Interviewer: The target is Immunity protein 50 of a polymorphic toxin system from Sphaerotilaceae, or possibly one domain of it: MADRPDLLDYVLFFETEPEWVHSEGWYYGARFSTQRGMDRIIATIAPDEAEFSFEWWQGELLRVRLSSVMASGWEIESSAAKELLRVSFNDERVKFCELQLKPHVRVEWGMSW

The starting binder is an antibody Fv: VH: EVKLEESGGGLVQPGGSMKLSCAASGFKFSGFWMDWVRQSPEKGLEWVAEILNEAHNYAIHYAESVKGRFTVSRDDSKSSVYLQMNSLRAEDTGIYYCSGILFLYWGQGTLVTVSA VL: QVVLTQSPGIMSASPGEKVTITCSASSSVYLLYWFQQKPGTSPKLWIYSPSKLASGVPARFRGSGSGTSYSLTISRMEAEDAATYYCQQPQYLPYTFGGGTKLEIK

Modelled complex:
Amino acid sequence: MADRPDLLDYVLFFETEPEWVHSEGWYYGARFSTQRGMDRIIATIAPDEAEFSFEWWQGELLRVRLSSVMASGWEIESSAAKELLRVSFNDERVKFCELQLKPHVRVEWGMSW
Amino acid sequence: EVKLEESGGGLVQPGGSMKLSCAASGFKFSGFWMDWVRQSPEKGLEWVAEILNEAHNYAIHYAESVKGRFTVSRDDSKSSVYLQMNSLRAEDTGIYYCSGILFLYWGQGTLVTVSA
Amino acid sequence: QVVLTQSPGIMSASPGEKVTITCSASSSVYLLYWFQQKPGTSPKLWIYSPSKLASGVPARFRGSGSGTSYSLTISRMEAEDAATYYCQQPQYLPYTFGGGTKLEIK
């Protein structure tokens, strides 16, 4: 039923246009840089390359870096009070990563036994 | 609530000039590209101009039909985008909309009539 | 420039009928939007990512297609669906719109 998110959905989630888009189309890569208070997120979304990566910076401090090429599913929940991206992975151990931008920047991932 | 409101339209003679304004609210204006689109019975919906955000050095694109005659600009501190129209022709007549966030939001439009 | 050709230009449908409107592109695109416009109002984004419904759009609407061939379908026409529908490609400059399909209720 639900289709994977489109570029518009990511623009709404990150609250900005991408700073870079792959020449063959955004499905091959779009990079977003977004700010929430002191938190800065730099993320690359590439559904047709199964790629999801991001960096979470607080000022000059890198807090989290994730790089993945096993992304298999993409879901956005976006409203005035909530901005959440859930990426599913085709992997035996790592099942998902959630990147929340509202109400606060938060990262969660789940593993399988 | 996102709101876009155009103003500045009216009647103008061929060869004349007119400046349109679009005031935006309800979103982080500085992060988004903004577009002007016009509508007439003869040509339907026609994209006119686009101005990008700071990350893209405020790059500007024009439809060929208006290039050299129209100038788009923006003021992020006022959350506003402008369209300066010079050397107006009868075929520029139409309703002018500003649009943002990948054409998700549109203003109500302002009518520009170019007639002797 | 990518030319979008909509068909039909005008059509009528009775309540409950299935409606299909088509949009043909002169070259392949991957972004194709649909707008609904009623008289005296601005266009409203109705369908994006050719198959995703904009917020508030009734589930009876469906978008489909890829490449050069796209369609908007209403499974069961309702009176409030009478409007003009435009397709748009927001991918390649200059951005282009179809000529519109005026949908009337019988």
């Amino acid at each position: 039923m639900a289709d994977r998110p489109d570029l518009l959905d990511y623009v709404l989630f990150f609250e900005t246009e991408p700073e870079w888009v792959h020449s063959e189309g955004w499905y091959y890569g779009a990079r977003f840089s977004t700010q929430r208070g002191m938190d800065r997120i730099i993320a690359t979304i590439a559904p047709d390359e199964a790629e999801f990566s991001f960096e979470w910076w607080q000022g000059e401090l890198l807090r989290v870096r994730l790089s993945s090429v096993m992304a298999s599913g993409w879901e956005i929940e976006s409203s005035a009070a909530k901005e959440l991206l859930r990426v599913s992975f085709n992997d035996e151990r790592v099942k998902f990563c959630e990147l929340q931008l509202k109400p606060h920047v938060r990262v969660e991932w789940g593993m399988s036994w | 609530e996102v709101k876009l409101e155009e103003s500045g339209g009216g009647l103008v003679q061929p060869g004349g000039s007119m400046k349109l304004s679009c005031a935006a609210s309800g979103f982080k204006f500085s992060g988004f590209w903004m577009d002007w689109v016009r509508q007439s019975p003869e040509k339907g919906l026609e994209w006119v101009a686009e101005i990008l955000n700071e990350a893209h050095n405020y790059a500007i694109h024009y439809a060929e039909s208006v290039k050299g005659r129209f100038t788009v600009s923006r003021d992020d501190s006022k959350s506003s985008v402008y369209l300066q129209m010079n050397s107006l022709r009868a075929e520029d007549t139409g309703i002018y909309y500003c649009s943002g966030i990948l054409f998700l939001y549109w203003g109500q439009g302002t009518l520009v009539t170019v007639s002797a | 420039q990518v030319v979008l050709t909509q068909s039909p230009g005008i059509m009528s449908a009775s309540p409950g009928e299935k409606v299909t409107i088509t949009c043909s592109a002169s070259s392949s695109v991957y972004l194709l939007y649909w707008f609904q416009q009623k008289p005296g109002t601005s266009p409203k984004l109705w369908i994006y990512s050719p198959s995703k419904l904009a917020s508030g759009v009734p589930a009876r609407f469906r978008g489909s297609g890829s490449g050069t061939s796209y369609s908007l379908t209403i499974s069961r026409m309702e009176a409030e669906d009478a409007a003009t529908y435009y397709c748009q490609q927001p991918q390649y400059l200059p951005y282009t719109f179809g000529g519109g399909t005026k949908l009337e209720i019988k």

Where do they meet?

Designer: Near the target's N terminus, on an acidic surface with a hydrophobic helical patch. Binder residues carry H: for heavy or L: for light, numbered sequentially along each chain, and target residues have no prefix. CDR-H3 rests on Leu7, Leu8, Val11 and Leu12, CDR-H1 follows Glu15 to Glu17, and CDR-H2 reaches Glu19. The light chain meets Asp6, Leu8, Asp9 and the loop from Gly25 to Tyr27. Every structure and binding outcome here is computed, not measured.

Interviewer: The first trial pairs H:Gly31Arg with H:Trp33Glu in CDR-H1. What happens?

Designer: Predicted binding is reduced. H:Gly31 makes backbone hydrogen bonds to Thr16 and Glu17, whereas arginine only rests against Thr16. H:Glu33 gains a backbone bond to Glu17 but puts negative charge beside it, where tryptophan offers a neutral ring. Either swap could be responsible, and a new salt bridge from H:Lys28 to Glu15 does not compensate. The start remains the working design.

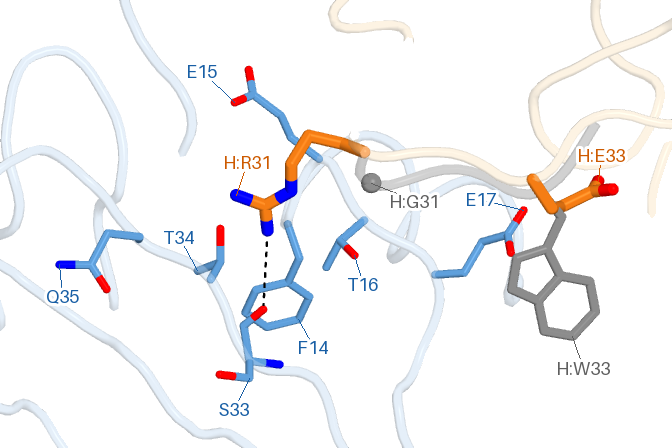
H:Gly31Arg and H:Trp33Glu near Glu15, Thr16 and Glu17, with old side chains gray, new ones orange and target residues blue. The close-ups each come from a single predicted structure, whose polar contacts are dashed; some don't hold up in repeat predictions, and the text doesn't count them.

Interviewer: What about L:Tyr48Phe, in the framework?

Designer: It is predicted to bind worse. Both rings lie against Asp6, Leu8 and Asp9, but phenylalanine lacks the hydroxyl that hydrogen-bonds to Asp9. H:Leu104 also loses contact with Leu8. Asp9 probably needs a polar partner here, so tyrosine stays.

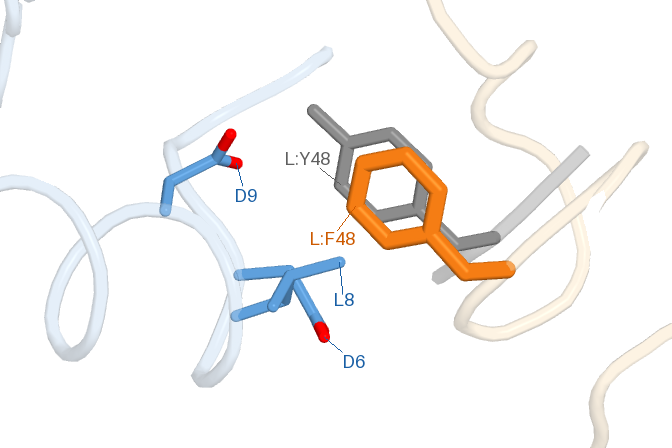
L:Tyr48Phe beside Asp6, Leu8 and Asp9.

Interviewer: How do H:His56Trp in CDR-H2 and H:Leu102Met in CDR-H3 fare together?

Designer: Predicted binding is improved, and both enter the working design. Histidine touches only Glu19, while the larger tryptophan also reaches Trp20 and hydrogen-bonds to the backbone of Pro18. Methionine covers Leu7, Leu8 and Val11 as leucine does, though its flexible chain may fit them more closely. Elsewhere, H:Lys28 engages Glu15 and the Gln35 backbone, and H:Leu104 leaves Leu8. This trial alone cannot divide the credit.

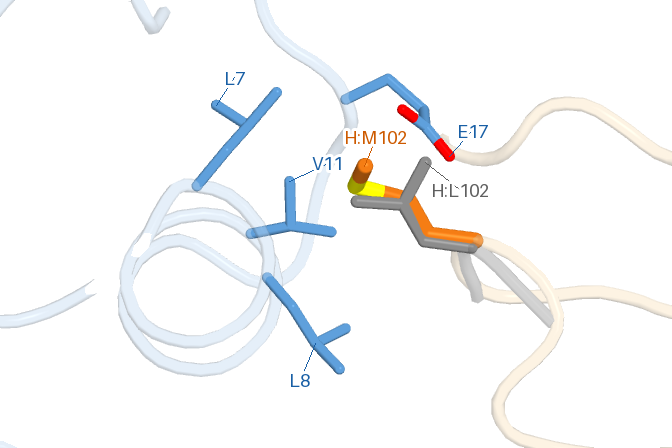
H:Leu102Met with Leu7, Leu8, Val11 and Glu17.

Interviewer: And H:Trp33Phe?

Designer: That swap is expected to enhance affinity, so it is carried forward. Both rings rest on Glu17, and the contacts do not explain the gain. Perhaps the smaller ring settles more easily against the glutamate.

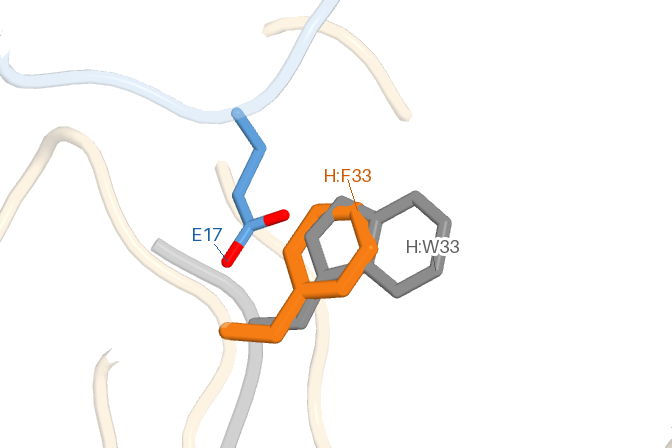
H:Trp33Phe beside Glu17.

Interviewer: What does H:Ala55Val do in CDR-H2?

Designer: Predicted binding is essentially unchanged. Alanine already touches Glu19, and the bulkier valine finds no further partner. The working design keeps alanine.

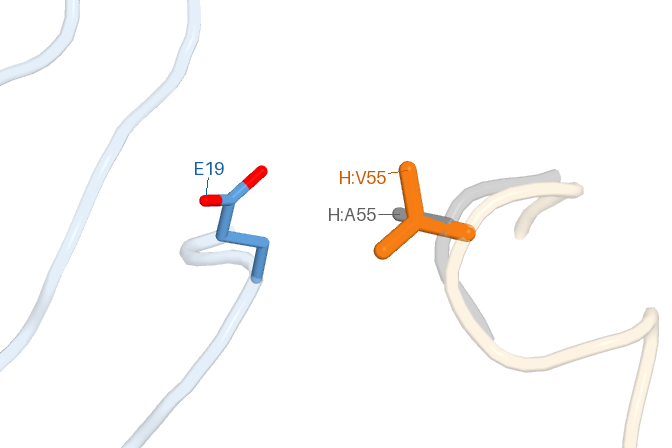
H:Ala55Val beside Glu19.

Interviewer: In CDR-L2, what comes of L:Ser51Thr with L:Lys52Arg?

Designer: The pair is predicted to bind about as well as the working design, and is not kept. Serine grazes Ala2, and threonine has no lasting target contact. Arginine preserves lysine's salt bridge to Asp9 and hydrogen bond to the Arg4 backbone, adding a salt bridge to Asp3 and contact with Pro5. Those additions may be worth little if this end of the target is mobile and exposed to water.

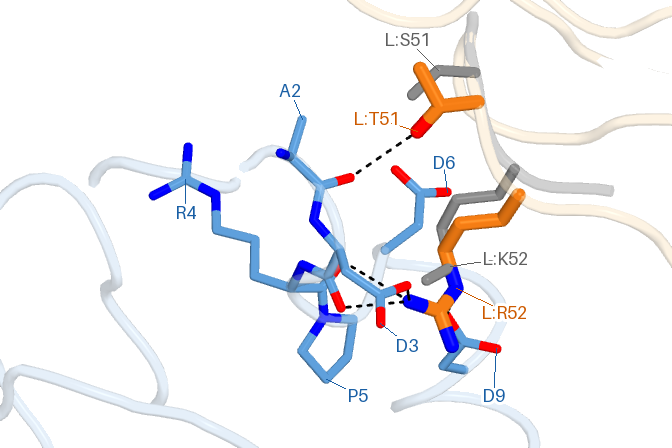
L:Ser51Thr and L:Lys52Arg near Ala2 through Asp6, and Asp9.

Interviewer: Suppose H:Trp56His restores the original residue?

Designer: Predicted binding stays about level. Histidine gives up Trp20 and the bond to the Pro18 backbone, but still touches Glu19 and now bonds to its backbone. This suggests that H:Met102 supplies much of the earlier paired gain, although position 33 has since changed too. Tryptophan stays.

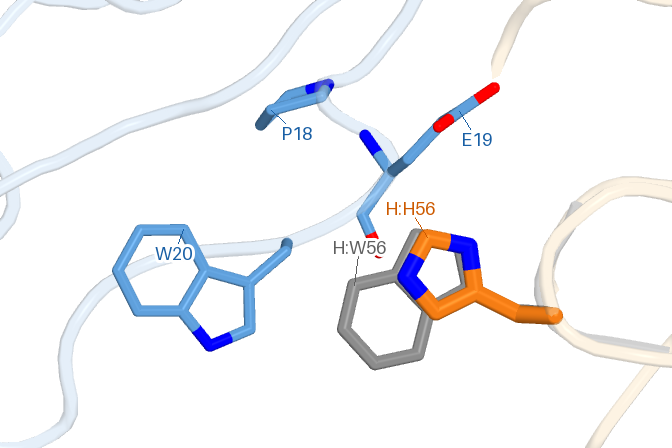
H:Trp56His near Pro18, Glu19 and Trp20.

Interviewer: How about H:Lys28Arg in CDR-H1 with H:Leu104Phe in CDR-H3?

Designer: This is expected to be a weaker binder, and neither swap is kept. Lysine forms a salt bridge with Glu15 and bonds to the Gln35 backbone, despite the like charge of nearby Arg36. Arginine makes only a hydrogen bond to the Glu15 backbone. At 104, leucine touches Leu12, while phenylalanine touches Leu8 instead. The loss cannot be assigned to either swap alone.

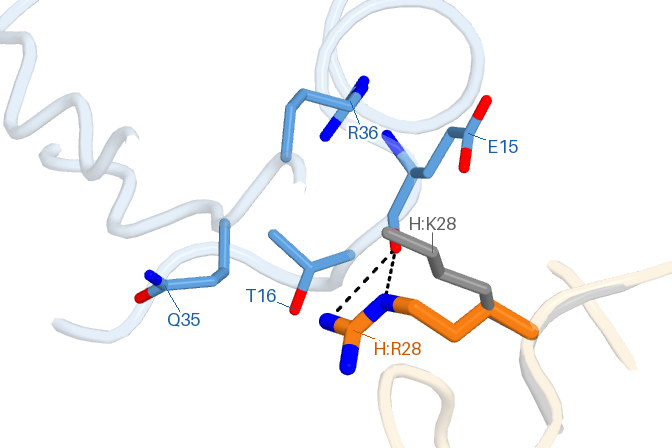
H:Lys28Arg near Glu15, Thr16, Gln35 and Arg36.

Interviewer: Does H:Phe32Tyr in CDR-H1 make a difference?

Designer: Hardly any to predicted binding. Either ring spans Val11, Glu15, Thr16 and Glu17. The added hydroxyl finds no hydrogen bond on the target, so the ring seems to do the work, and phenylalanine remains.

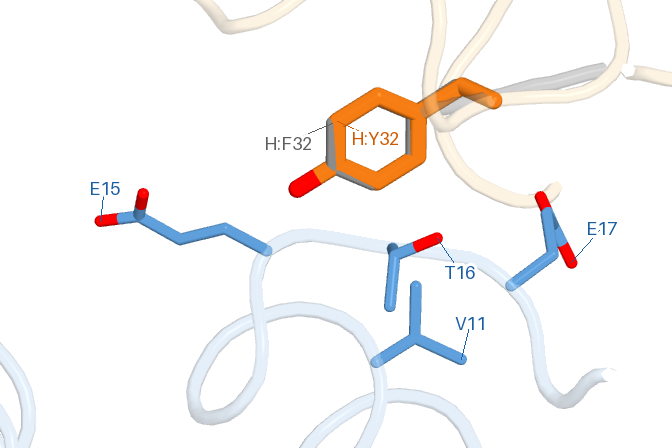
H:Phe32Tyr against Val11, Glu15, Thr16 and Glu17.

Interviewer: What about H:Leu104Val?

Designer: It is expected to reduce affinity. The shorter, branched valine touches Leu8 in place of Leu12. The light chain's contacts shift too: L:Tyr48 loses Asp6, and L:Lys52 gains Pro5 but loses its salt bridge to Asp9. The cost may lie partly in that wider disturbance. Leucine is retained.

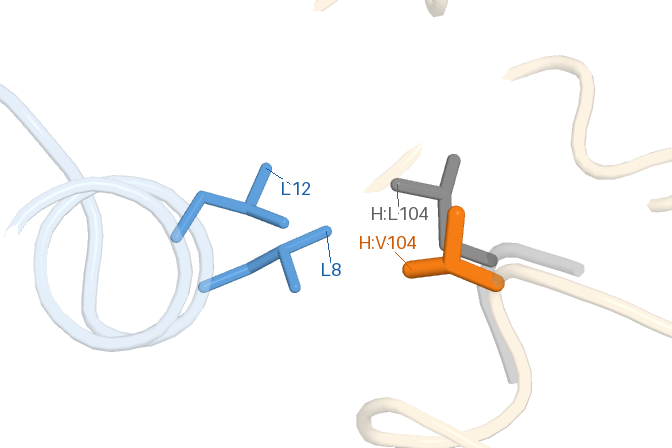
H:Leu104Val near Leu8 and Leu12.

Interviewer: And H:Lys28Asn together with L:Tyr48Met?

Designer: Predicted binding is reduced, so both are dropped. Asparagine trades lysine's links to Glu15 and Gln35 for a bond to the Glu15 backbone. Methionine holds Leu8 but loses Asp6 and the hydrogen bond to Asp9, and L:Ser49 sits less closely against Asp6. As with phenylalanine, position 48 offers Asp9 no polar partner, a plausible cause that this pair cannot isolate.

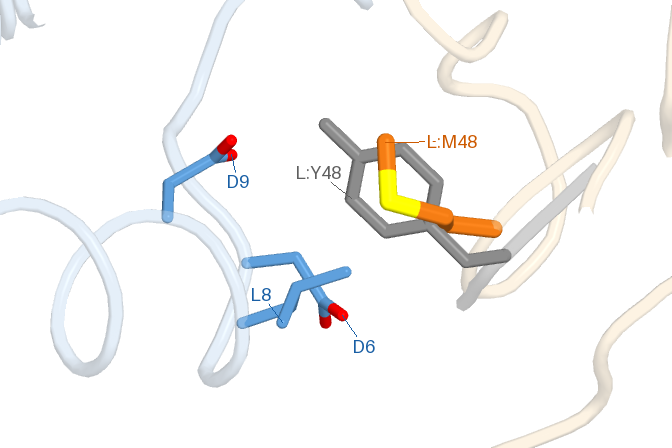
L:Tyr48Met near Asp6, Leu8 and Asp9.

Interviewer: What does L:Ser51Thr do by itself?

Designer: It leaves predicted binding much the same. Serine brushes Ala2 and threonine brushes Asp3, so the position appears too peripheral for an extra methyl group to matter. Serine stays.

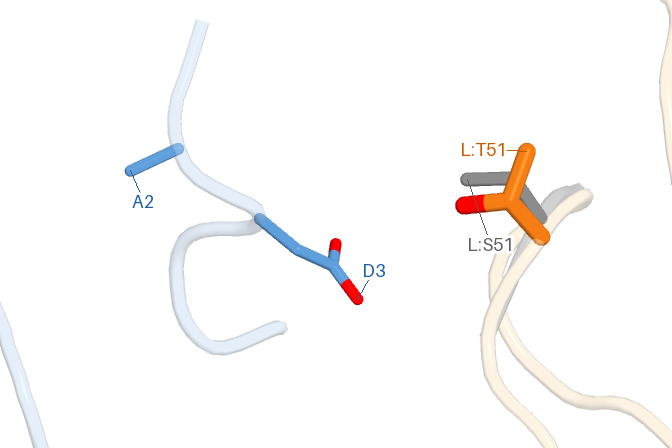
L:Ser51Thr near Ala2 and Asp3.

Interviewer: How does L:Tyr30Ser in CDR-L1 fare with L:Tyr48Arg?

Designer: Predicted binding is about unchanged, and the working design keeps both tyrosines. L:Tyr30 lies against Gly25, Trp26 and Tyr27 and bonds to the Trp26 backbone, all of which serine gives up. L:Arg48 still touches Leu8 and replaces the hydroxyl's bond with salt bridges to Asp6 and Asp9. Meanwhile L:Ser49 lets go of Asp6, and H:Leu104 regains Leu8. A gain at 48 may offset a loss at 30, or both swaps may be neutral.

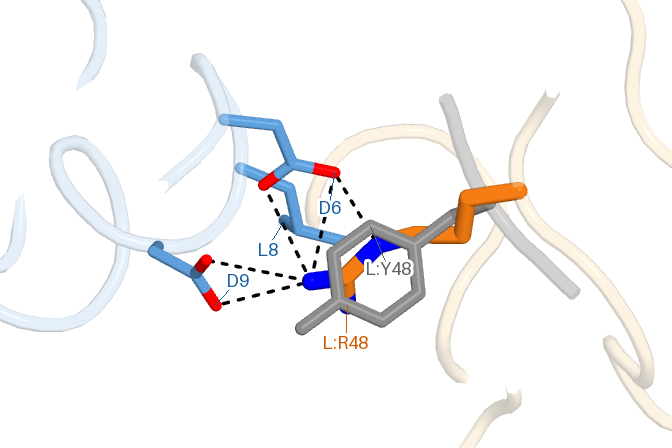
L:Tyr48Arg beside Asp6, Leu8 and Asp9.

Interviewer: What happens with H:Leu104Trp?

Designer: The design is predicted to bind worse, so the swap is left out. Tryptophan keeps Leu12 and adds Leu8, and L:Lys52 picks up Pro5 and Asp6. These added contacts do not explain a loss. The large ring may be hard to accommodate beside the helix.

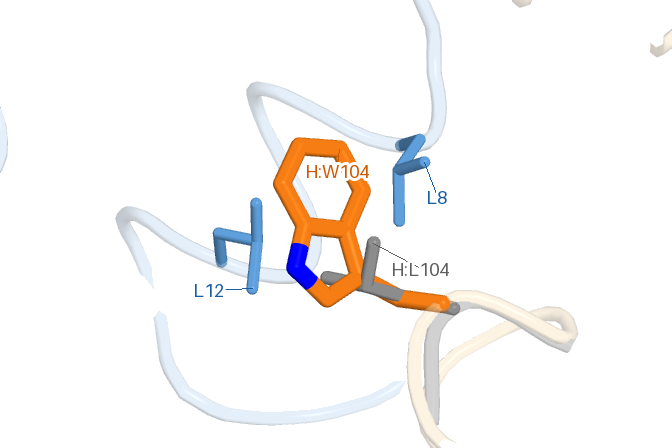
H:Leu104Trp against Leu8 and Leu12.

Interviewer: And H:Lys28Ile?

Designer: No real change in affinity is expected. Isoleucine only skims Glu15, giving up the salt bridge and the bond to Gln35, but it also removes the positive charge near Arg36. Those effects may cancel. Lysine stays, though it looks dispensable, which points suspicion toward the accompanying swaps in the earlier pairs at 28.

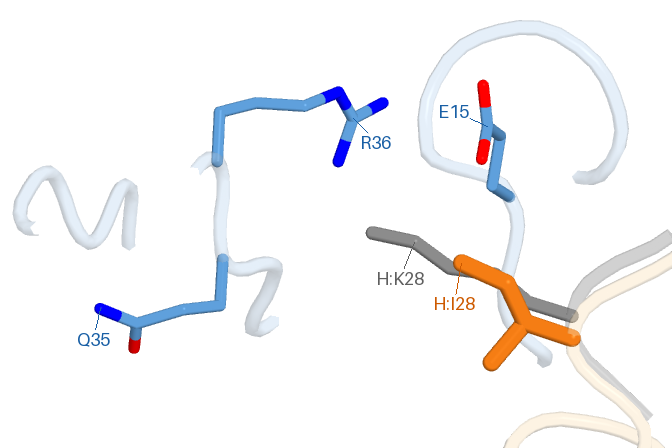
H:Lys28Ile near Glu15, Gln35 and Arg36.

Interviewer: What about H:Lys28Gln with H:Phe33Val?

Designer: This is expected to be a much weaker binder, and it is set aside. Glutamine, like isoleucine, makes only glancing contact with Glu15. Valine still touches Glu17 but lacks phenylalanine's broad face, and H:Met102 loses Val11. Since isoleucine is tolerated at 28, losing the ring at 33 is the likelier cause, though valine is not tried alone.

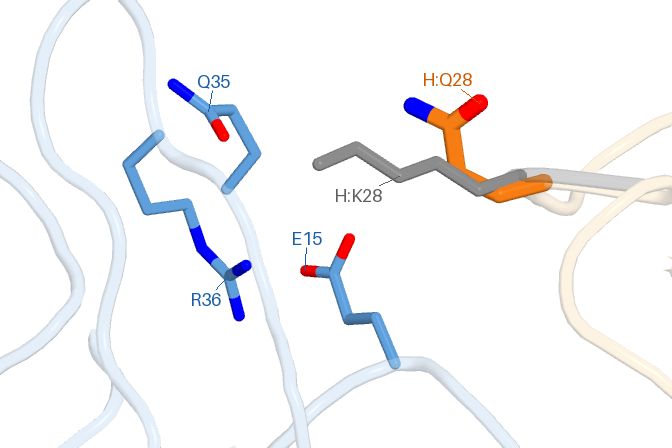
H:Lys28Gln near Glu15, Gln35 and Arg36.

Interviewer: How does H:Leu104Asn fare?

Designer: Predicted binding is roughly unchanged, and leucine remains. Asparagine touches Leu8 instead of Leu12, just as valine does, so losing Leu12 cannot by itself explain valine's result. Asparagine resembles leucine in size and branching, which hints that shape matters more here than hydrophobicity.

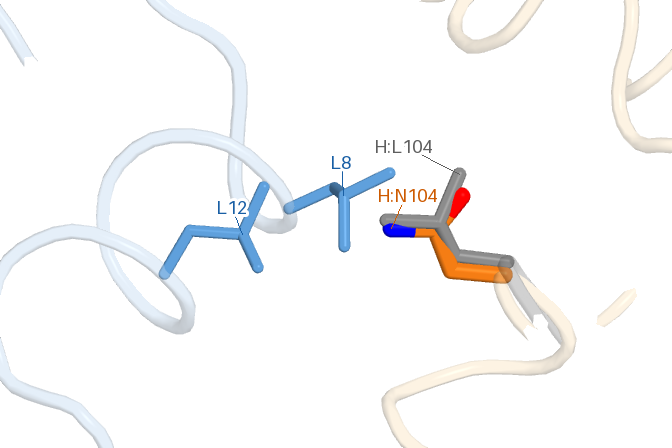
H:Leu104Asn near Leu8 and Leu12.

Interviewer: And H:Gly31Asn?

Designer: Predicted binding is improved, and the swap joins the working design. Asparagine preserves glycine's backbone hydrogen bonds to Thr16 and Glu17, which are lost in the arginine variant. It also rests on Thr16 and bonds to the Glu15 backbone. A short polar side chain seems to add grip without disturbing the pairing of the backbones.

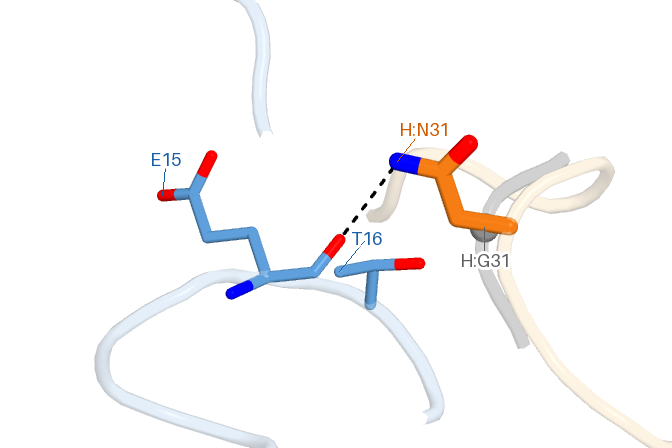
H:Gly31Asn beside Glu15 and Thr16.

Interviewer: Which design comes out best overall?

Designer: The one carrying H:Gly31Asn, H:Trp33Phe, H:His56Trp and H:Leu102Met, with the light chain unaltered. It is predicted to bind far better than the start, and its interface is modelled with confidence.

Its sequence is: VH: EVKLEESGGGLVQPGGSMKLSCAASGFKFSNFFMDWVRQSPEKGLEWVAEILNEAWNYAIHYAESVKGRFTVSRDDSKSSVYLQMNSLRAEDTGIYYCSGIMFLYWGQGTLVTVSA VL: QVVLTQSPGIMSASPGEKVTITCSASSSVYLLYWFQQKPGTSPKLWIYSPSKLASGVPARFRGSGSGTSYSLTISRMEAEDAATYYCQQPQYLPYTFGGGTKLEIK

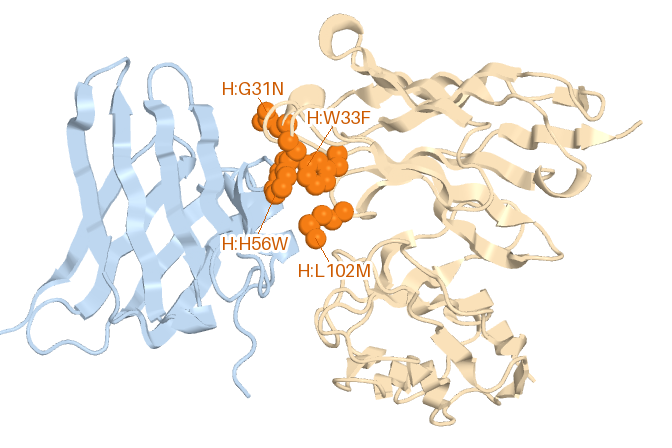
The final complex, with the target pale blue, the binder pale orange and the side chains that differ from the start shown as orange spheres.

Interviewer: So what does this target want from a binder?

Designer: The predictions favor a CDR-H1 that hydrogen-bonds along Glu15 to Glu17, with asparagine at H:31, phenylalanine or tyrosine at H:32, and phenylalanine at H:33. On the helix, they favor a flexible hydrophobic chain at H:102, apparently methionine, over Leu7, Leu8 and Val11, and a leucine-shaped residue at H:104. Asp6 and Asp9 suit polar partners: tyrosine or possibly arginine at L:48, serine at L:49, and a positive charge at L:52. H:28, H:55, H:56 and L:51 look more forgiving.

The predictions argue against removing the polar group at L:48, and against valine or tryptophan at H:104. On evidence from paired swaps only, they also discourage arginine at H:31, glutamate or valine at H:33, and phenylalanine at H:104. Extra contacts alone do not reliably improve predicted binding on this surface.